Designing a helical minibinder for a YCII-related domain

A tyrosine stands on one helix of the target, a YCII-related domain-containing protein, offering both an aromatic face and a hydroxyl group. Nearby lie glycine-rich strands and a loop bearing a histidine. The binder is a helical protein of 92 residues. Every structure and binding outcome here comes from a predictive model, and none has been measured.

Target sequence: MTQYLLAVHHSEDDETPSPDEMQKAYRQVDEFNKELQASGAWVFAGGLHPPSSATVVRSQGGDVLTTDGPFAETKEQLGGFWIIEVADLDAALSWAGKASAACMGPVEVRPFQEEPDA

Starting binder: SLSKEELFIRLFKELKYIKKNKKSIEEAKKIIKDAYEEFKNDPKKSKLTADIMIKEFYENYYDKMEDDGNEEKNDKIINKLLYRFMFVFLFQ

The two are predicted to dock like this:
Amino acid sequence: MTQYLLAVHHSEDDETPSPDEMQKAYRQVDEFNKELQASGAWVFAGGLHPPSSATVVRSQGGDVLTTDGPFAETKEQLGGFWIIEVADLDAALSWAGKASAACMGPVEVRPFQEEPDA
Amino acid sequence: SLSKEELFIRLFKELKYIKKNKKSIEEAKKIIKDAYEEFKNDPKKSKLTADIMIKEFYENYYDKMEDDGNEEKNDKIINKLLYRFMFVFLFQ
């Protein structure tokens, strides 16, 4: 079993979902979360506040420096994520396809470097 | 208590009300905090969400909206703001 990050990204463009589409996404993600939990693959999930709430902290030469905003000023920013535990990448991609459909956005799949021992 | 769907509808209505009535930042924060507390009775999370949402609203969306103008335009602006908070609500 290997843990995978399923990261949802938010794009700053003009294709914002309608109010009805957003409400549909809420229901779809709730059903996806229930299915994922029932399968036993759920480890953790969380949504993040917008990038405007981010702060970057650096320790440089005995000083601590803080900068408002996200680490990188990009059009696509991390919005939320699941951590799942599944047998292999194919299983993770299957879940990611369902996650992407439910939240109507791209999902990045990335394996954790170390997996729990059997 | 409110469902996630009811919270979205409530926040949409409150943001329109805040703009139309030209509420102060502090009044707006209280309105959003109270709405979120009906959904999730957690004062710290409600305050944090309200503070972040109202700061974002006044800085980047408020002035783009028209008081008695195109309602469709204003609805799209509010929807764009709420979409940036979608992931907070998706994972509650």

All swaps are made in the binder, and each design is compared with the incumbent, the best design up to that point.

Design 1. Phe87 to Tyr is predicted to bind far worse, and the starting binder remains the incumbent. In the fourth helix, Phe87 rests against target Val8, His10 and Gly79. The variant has no reliable placement, so the contacts cannot explain what the added hydroxyl does.

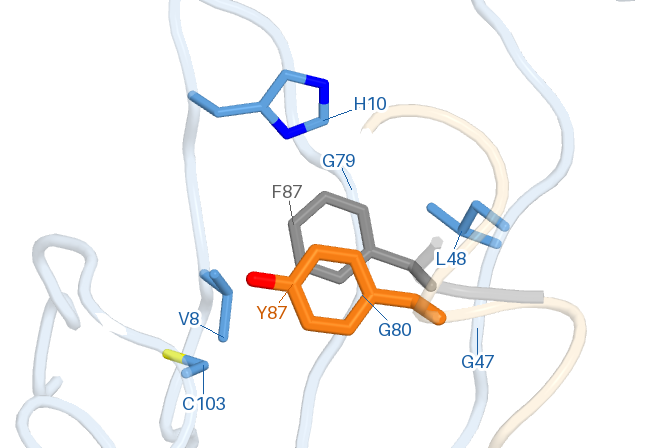
Phe87 to Tyr near target Val8, His10 and Gly79, with the old side chain gray, the new one orange and target residues blue. Here and below, any dashes link polar atoms that lie close in one sampled model; some don't hold up in repeat predictions, and the text doesn't count them.

Design 2. With Phe8 to His, Val88 to Glu and Leu90 to Trp, the modelled interaction gets stronger, and all three swaps are carried forward. In the first helix, His8 gives up target Pro19 but stays against Met22 and Tyr26, and hydrogen-bonds to Gln23 and Tyr26. Trp90 keeps the leucine's contacts with target Ala25, Tyr26 and Val29, reaches Cys103 and adds a backbone hydrogen bond with Asn33. Glu88 touches target Gly47 instead of His49. The larger ring and new hydrogen bonds plausibly help, though no swap is isolated.

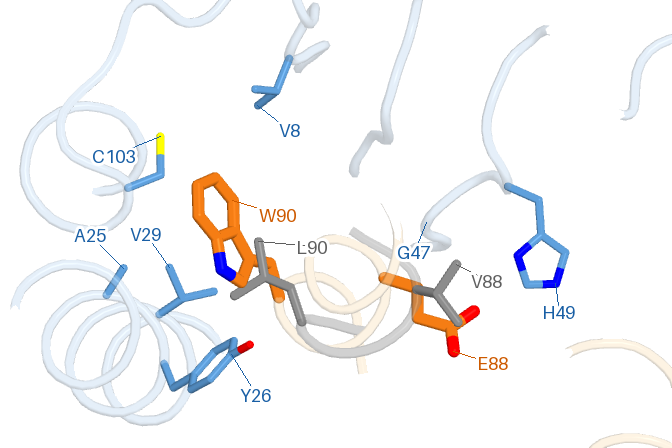
Leu90 to Trp and Val88 to Glu, with target Tyr26, Val29, Gly47, His49 and Cys103.

Design 3. Glu56 to Gln ranks far lower. From the third helix, the glutamate hydrogen-bonds to target Ser52. Glutamine has nearly the same shape but no charge, and the binder finds no dependable position, which suggests that the carboxylate matters.

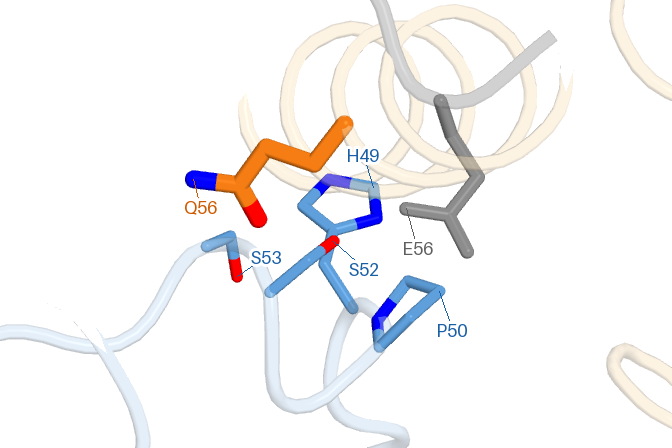
Glu56 to Gln, laid onto the earlier design's pose, near target Pro50, Ser52 and Ser53.

Design 4. Thr49 to Asn, Tyr83 to Leu and Glu88 to Asn make a poorer predicted binder. Asn49 replaces packing against target His49 with a hydrogen bond, while Asn88 only grazes target Gly47 and His49. Tyr83 had spanned target His10, Thr16, Pro17 and Met22, but leucine reaches only Pro17. Losing that broad ring is a likely cost.

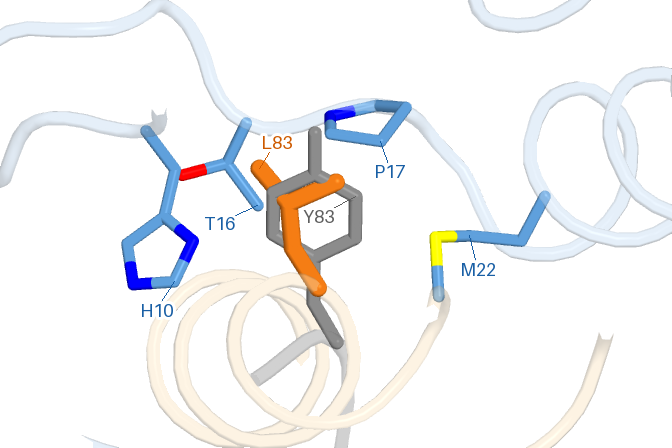
Tyr83 to Leu beside target His10, Thr16, Pro17 and Met22.

Design 5. After Phe85 to Met, Phe91 to Glu and Gln92 to Ser, the modelled interaction gets much weaker. Met85 loses target Pro50, and position 92 is marginal with either residue. Phe91 had covered target Ala45, Gly46, Gly47, Trp82 and their neighbours, whereas Glu91 merely brushes target Asn33. Glycines leave backbone exposed for a flat ring to lie on, and a carboxylate is probably a poor substitute.

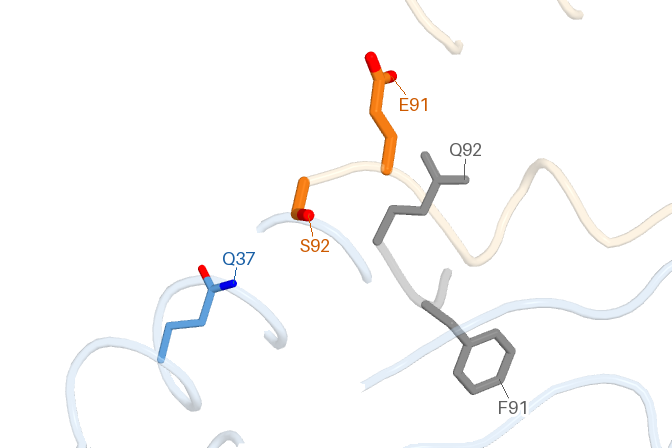
Phe91 to Glu and Gln92 to Ser, with the old binder laid onto the new pose and target Gln37 drawn.

Design 6. Glu56 to Asn is predicted to bind much worse. The model cannot settle on a complex. Asparagine is both neutral and shorter, so it may be unable to reproduce the glutamate's hydrogen bond to target Ser52.

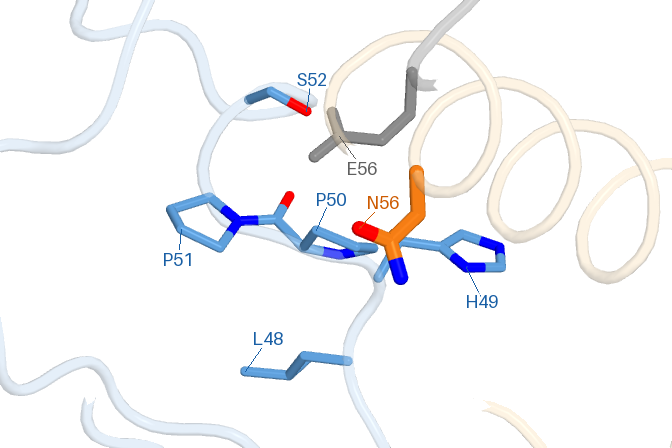
Glu56 to Asn, laid onto the earlier design's pose, beside target His49, Pro50 and Ser52.

Design 7. Ile52 to Val, Phe87 to Val and Glu88 to Lys rank far below the incumbent. Ile52 had touched target His49 and Ser53, Phe87 target Val8, His10 and Gly79, and Glu88 target Gly47. Two hydrophobic side chains shrink and a charge reverses, but with no trustworthy pose the effects cannot be separated.

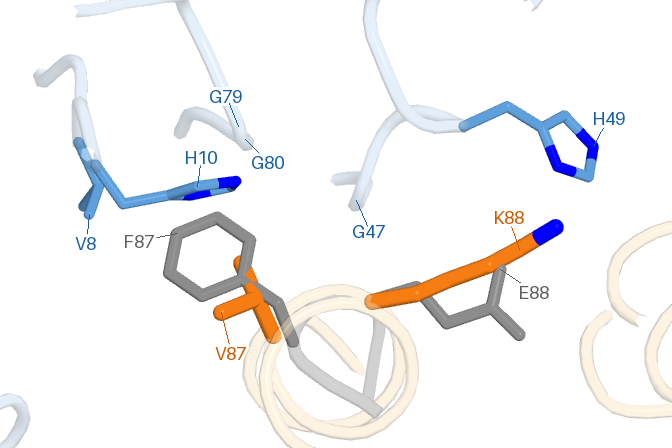
Phe87 to Val and Glu88 to Lys near target Val8, His10, Gly47 and Gly79.

Design 8. Lys30 to Glu, Lys64 to Glu, Phe87 to Tyr and Glu88 to Val give a better predicted binder, the new incumbent. Neither new glutamate has a lasting target contact. Tyr87 preserves the phenylalanine's packing and adds a hydrogen bond to target His10, while Val88 returns to target His49. Binder Ile9 and Leu48 also gain contacts, with target Gln23 and His49 respectively. The same tyrosine fared badly in design 1, so its value appears to depend on the rest of the binder.

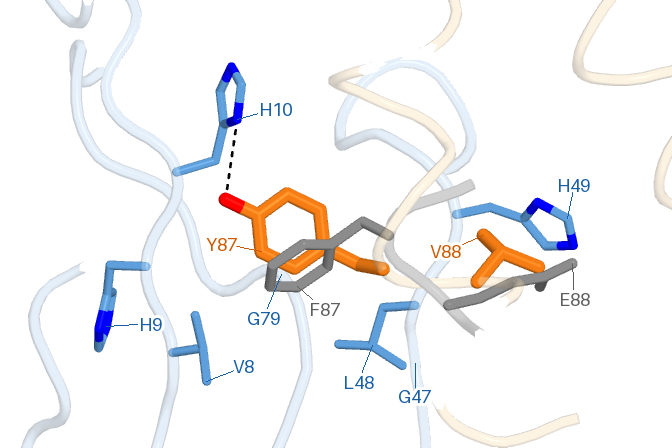
Phe87 to Tyr and Glu88 to Val, with target Val8, His10, His49 and Gly79.

Design 9. Glu56 to Arg, Tyr87 to Phe and Phe89 to Tyr are predicted to weaken binding greatly. No credible pose emerges. The swaps reverse the charge facing target Ser52, remove the hydroxyl bonded to target His10 and add one to the ring beside target Tyr26. Earlier results at position 56 make the arginine a reasonable suspect.

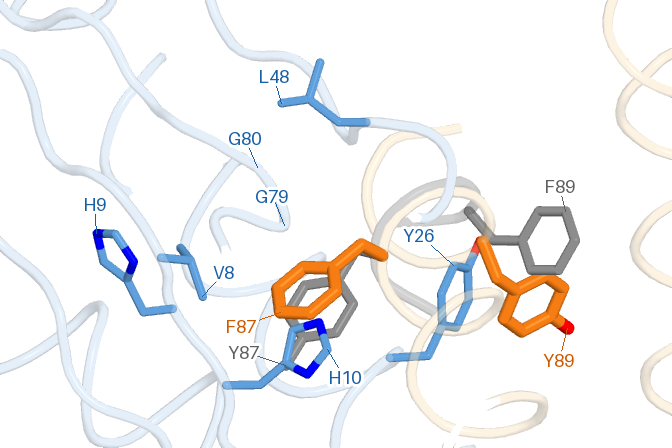
Tyr87 to Phe and Phe89 to Tyr near target His10 and Tyr26.

Design 10. Glu5 to Arg ranks lower. The glutamate lies against target Gln23 and Tyr26, with a backbone hydrogen bond to Gln23. Arginine keeps the packing but loses that bond and brings its positive charge close to target Arg27. Repulsion is a plausible explanation.

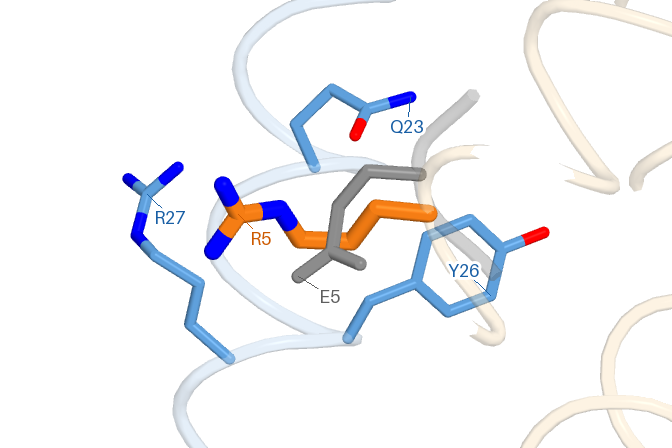
Glu5 to Arg beside target Gln23, Tyr26 and Arg27.

Design 11. Phe91 to Gln yields a far poorer predicted binder. The ring's contacts with target Ala45, Gly46, Gly47 and Trp82 vanish, glutamine finds no stable replacement, and neighbouring binder Trp90 loses target Tyr26. This single swap suggests that the patch needs a large nonpolar partner, since even an uncharged polar one is costly.

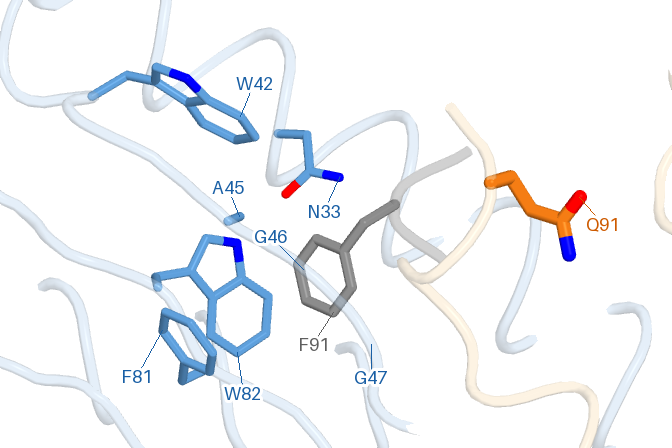
Phe91 to Gln near target Ala45, Gly46, Gly47 and Trp82.

Design 12. His8 to Asn, Tyr87 to Phe, Val88 to Ile and Trp90 to Leu leave the modelled interaction much weaker. Asn8 hardly reaches target Met22 and Tyr26, and the hydrogen bond to Tyr26 is gone. Phe87 cannot hydrogen-bond to target His10, and Leu90 gives up target Cys103 and Asn33, although Ile88 still meets target His49. Several small losses probably add together.

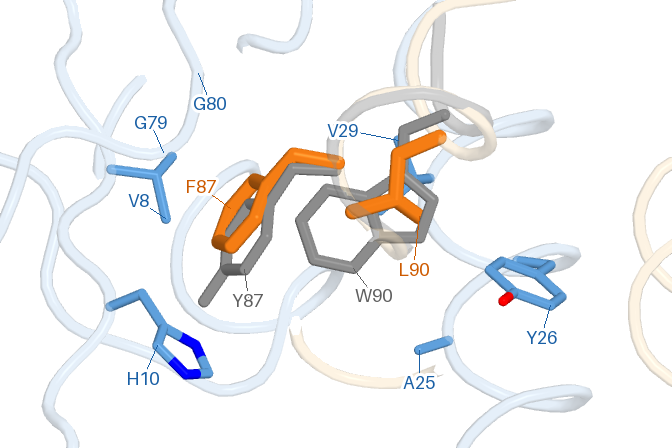
Tyr87 to Phe and Trp90 to Leu, with target His10, Ala25, Tyr26 and Val29.

Design 13. Ile9 to Ser is predicted to bind worse. Isoleucine leans on target Gln23, which the short serine scarcely reaches. Even a polar target residue has methylene groups to pack against, and that packing seems useful here.

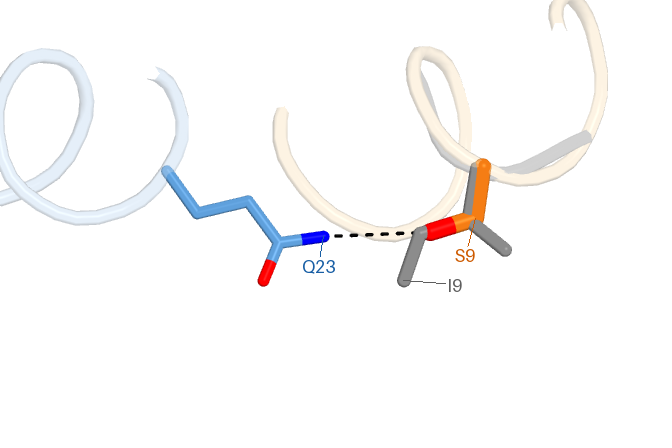
Ile9 to Ser next to target Gln23.

Design 14. Glu5 to Ile, Glu56 to Asn and Asn79 to Asp rank much lower. Ile5 keeps only the packing on target Gln23, Asn56 loses target Ser52, and Asp79 loses target Met22. Binder His8 also drops its hydrogen bond to target Tyr26. Asn56 was damaging alone, so the other swaps are hard to judge.

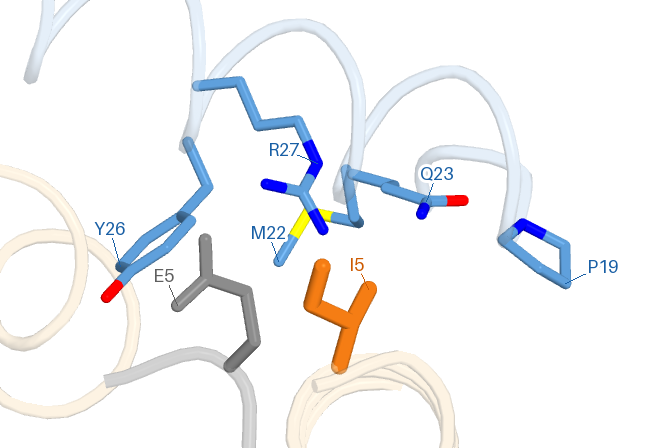
Glu5 to Ile near target Gln23, Tyr26 and Arg27.

Design 15. With His8 to Met, Ile9 to Asn and Phe91 to Ser, predicted binding is far worse. Met8 retains only packing on target Tyr26, and Asn9 hydrogen-bonds to target Gln23. Ser91 leaves the target patch around Gly46 and Trp82, and the binder shifts position. As in design 11, the missing ring could account for much of the loss.

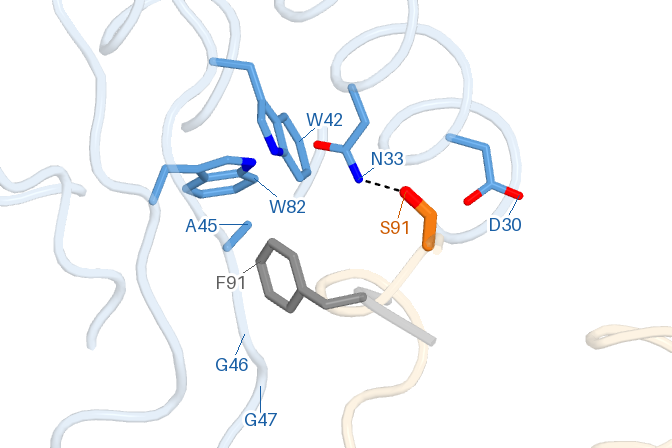
Phe91 to Ser near target Asn33, Gly46, Gly47 and Trp82.

Design 16. Lys33 to Tyr ranks higher and becomes the incumbent. This position in the second helix has no persistent target contact before or after, so the contacts do not explain the gain. An indirect effect on the binder's own fold is possible.

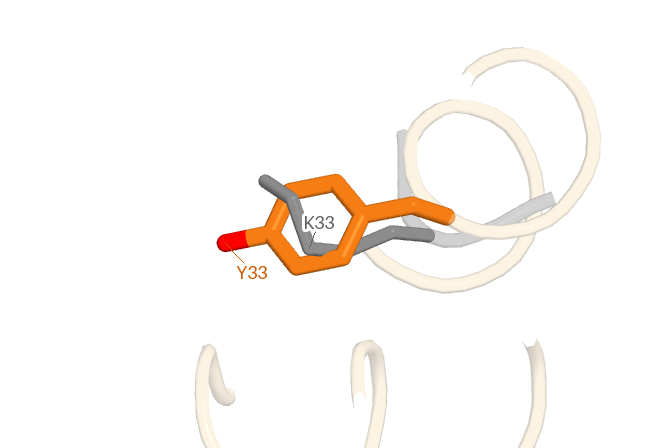
Lys33 to Tyr, with no target residue close enough to be drawn.

Design 17. Glu56 to Met, Phe85 to Met and Met86 to Phe make a much poorer predicted binder. Met85 still touches target Pro50, and Phe86 still touches target Met22 and Tyr26. Met56 keeps the glutamate's contact with target Pro50 but loses the hydrogen bond to Ser52, a likely contributor.

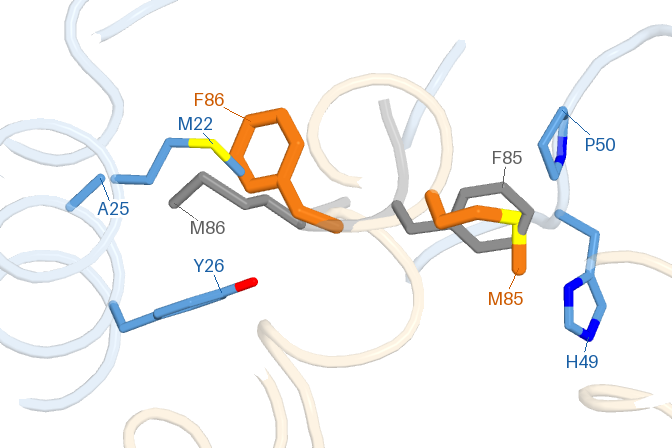
Met86 to Phe and Phe85 to Met, with target Met22, Tyr26 and Pro50.

Design 18. Glu5 to Asp, Leu48 to Asp, Glu56 to Gln and Asn79 to Tyr greatly weaken the modelled interaction. Asp5 forms a salt bridge with target Arg27 but leaves Tyr26, Asp48 loses target His49, and Tyr79 touches target Pro19 instead of Met22. Binder Tyr87 loses its hydrogen bond to target His10. Gln56 does hydrogen-bond to target Ser52 here, so neither that bond nor the new salt bridge is enough to offset the other changes.

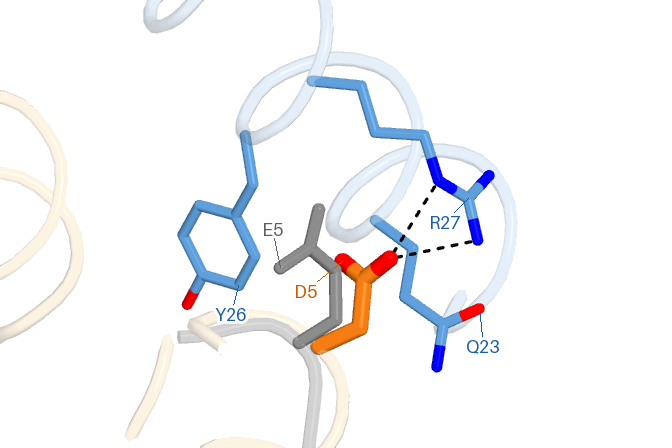
Glu5 to Asp beside target Gln23, Tyr26 and Arg27.

Design 19. Ile9 to Val, Thr49 to Ile, Tyr83 to Phe and Phe89 to Lys are predicted to bind far worse. Ile9 had met target Gln23, Thr49 had grazed target His49, and the two rings had rested on the target's Pro17 region and Tyr26 respectively. Replacing the Phe89 ring with a charge is the most drastic change, but the pose is too uncertain to identify a cause.

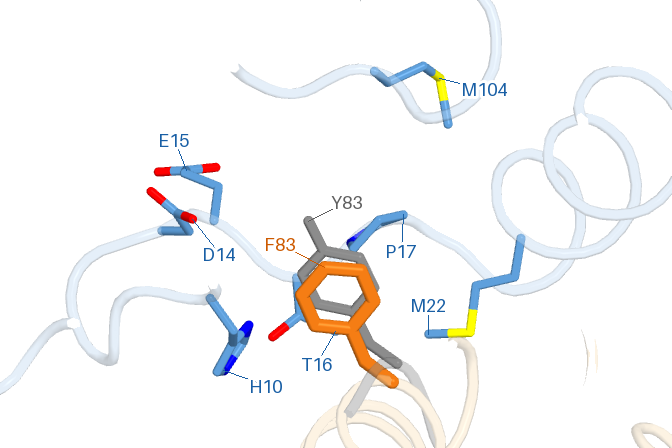
Tyr83 to Phe near target His10, Thr16, Pro17 and Met22.

The best overall is design 16, which ranks far above the start and has a confidently modelled interface. It differs from the start by His8, Glu30, Tyr33, Glu64, Tyr87 and Trp90.

Final binder: SLSKEELHIRLFKELKYIKKNKKSIEEAKEIIYDAYEEFKNDPKKSKLTADIMIKEFYENYYDEMEDDGNEEKNDKIINKLLYRFMYVFWFQ

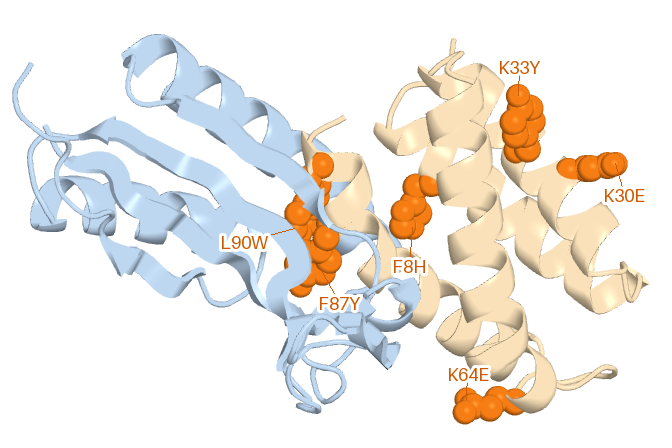
The final complex, with the target pale blue, the binder pale orange and side chains that differ from the start as orange spheres.

For this target, the predictions favor a fourth helix rich in aromatic rings. Binder Phe91 covers target Ala45 to Gly47 and Trp82, and every polar replacement tried ranks far lower. Binder Tyr83 spans target His10 to Met22, while His8, Met86, Phe89 and Trp90 of the binder surround target Tyr26. His8, Tyr87 and Trp90 are supported only in combination, and Tyr87, which hydrogen-bonds to target His10, is disfavored alone in the starting binder.

Around these rings, the predictions favor glutamate at binder position 56 facing target Ser52, isoleucine at 9 against target Gln23, and aliphatic side chains at 48, 52 and 88 around target His49. They argue against replacing Glu56, even with its amide, against a positive charge at binder position 5 near target Arg27, and against trading broad nonpolar contacts for small or polar side chains.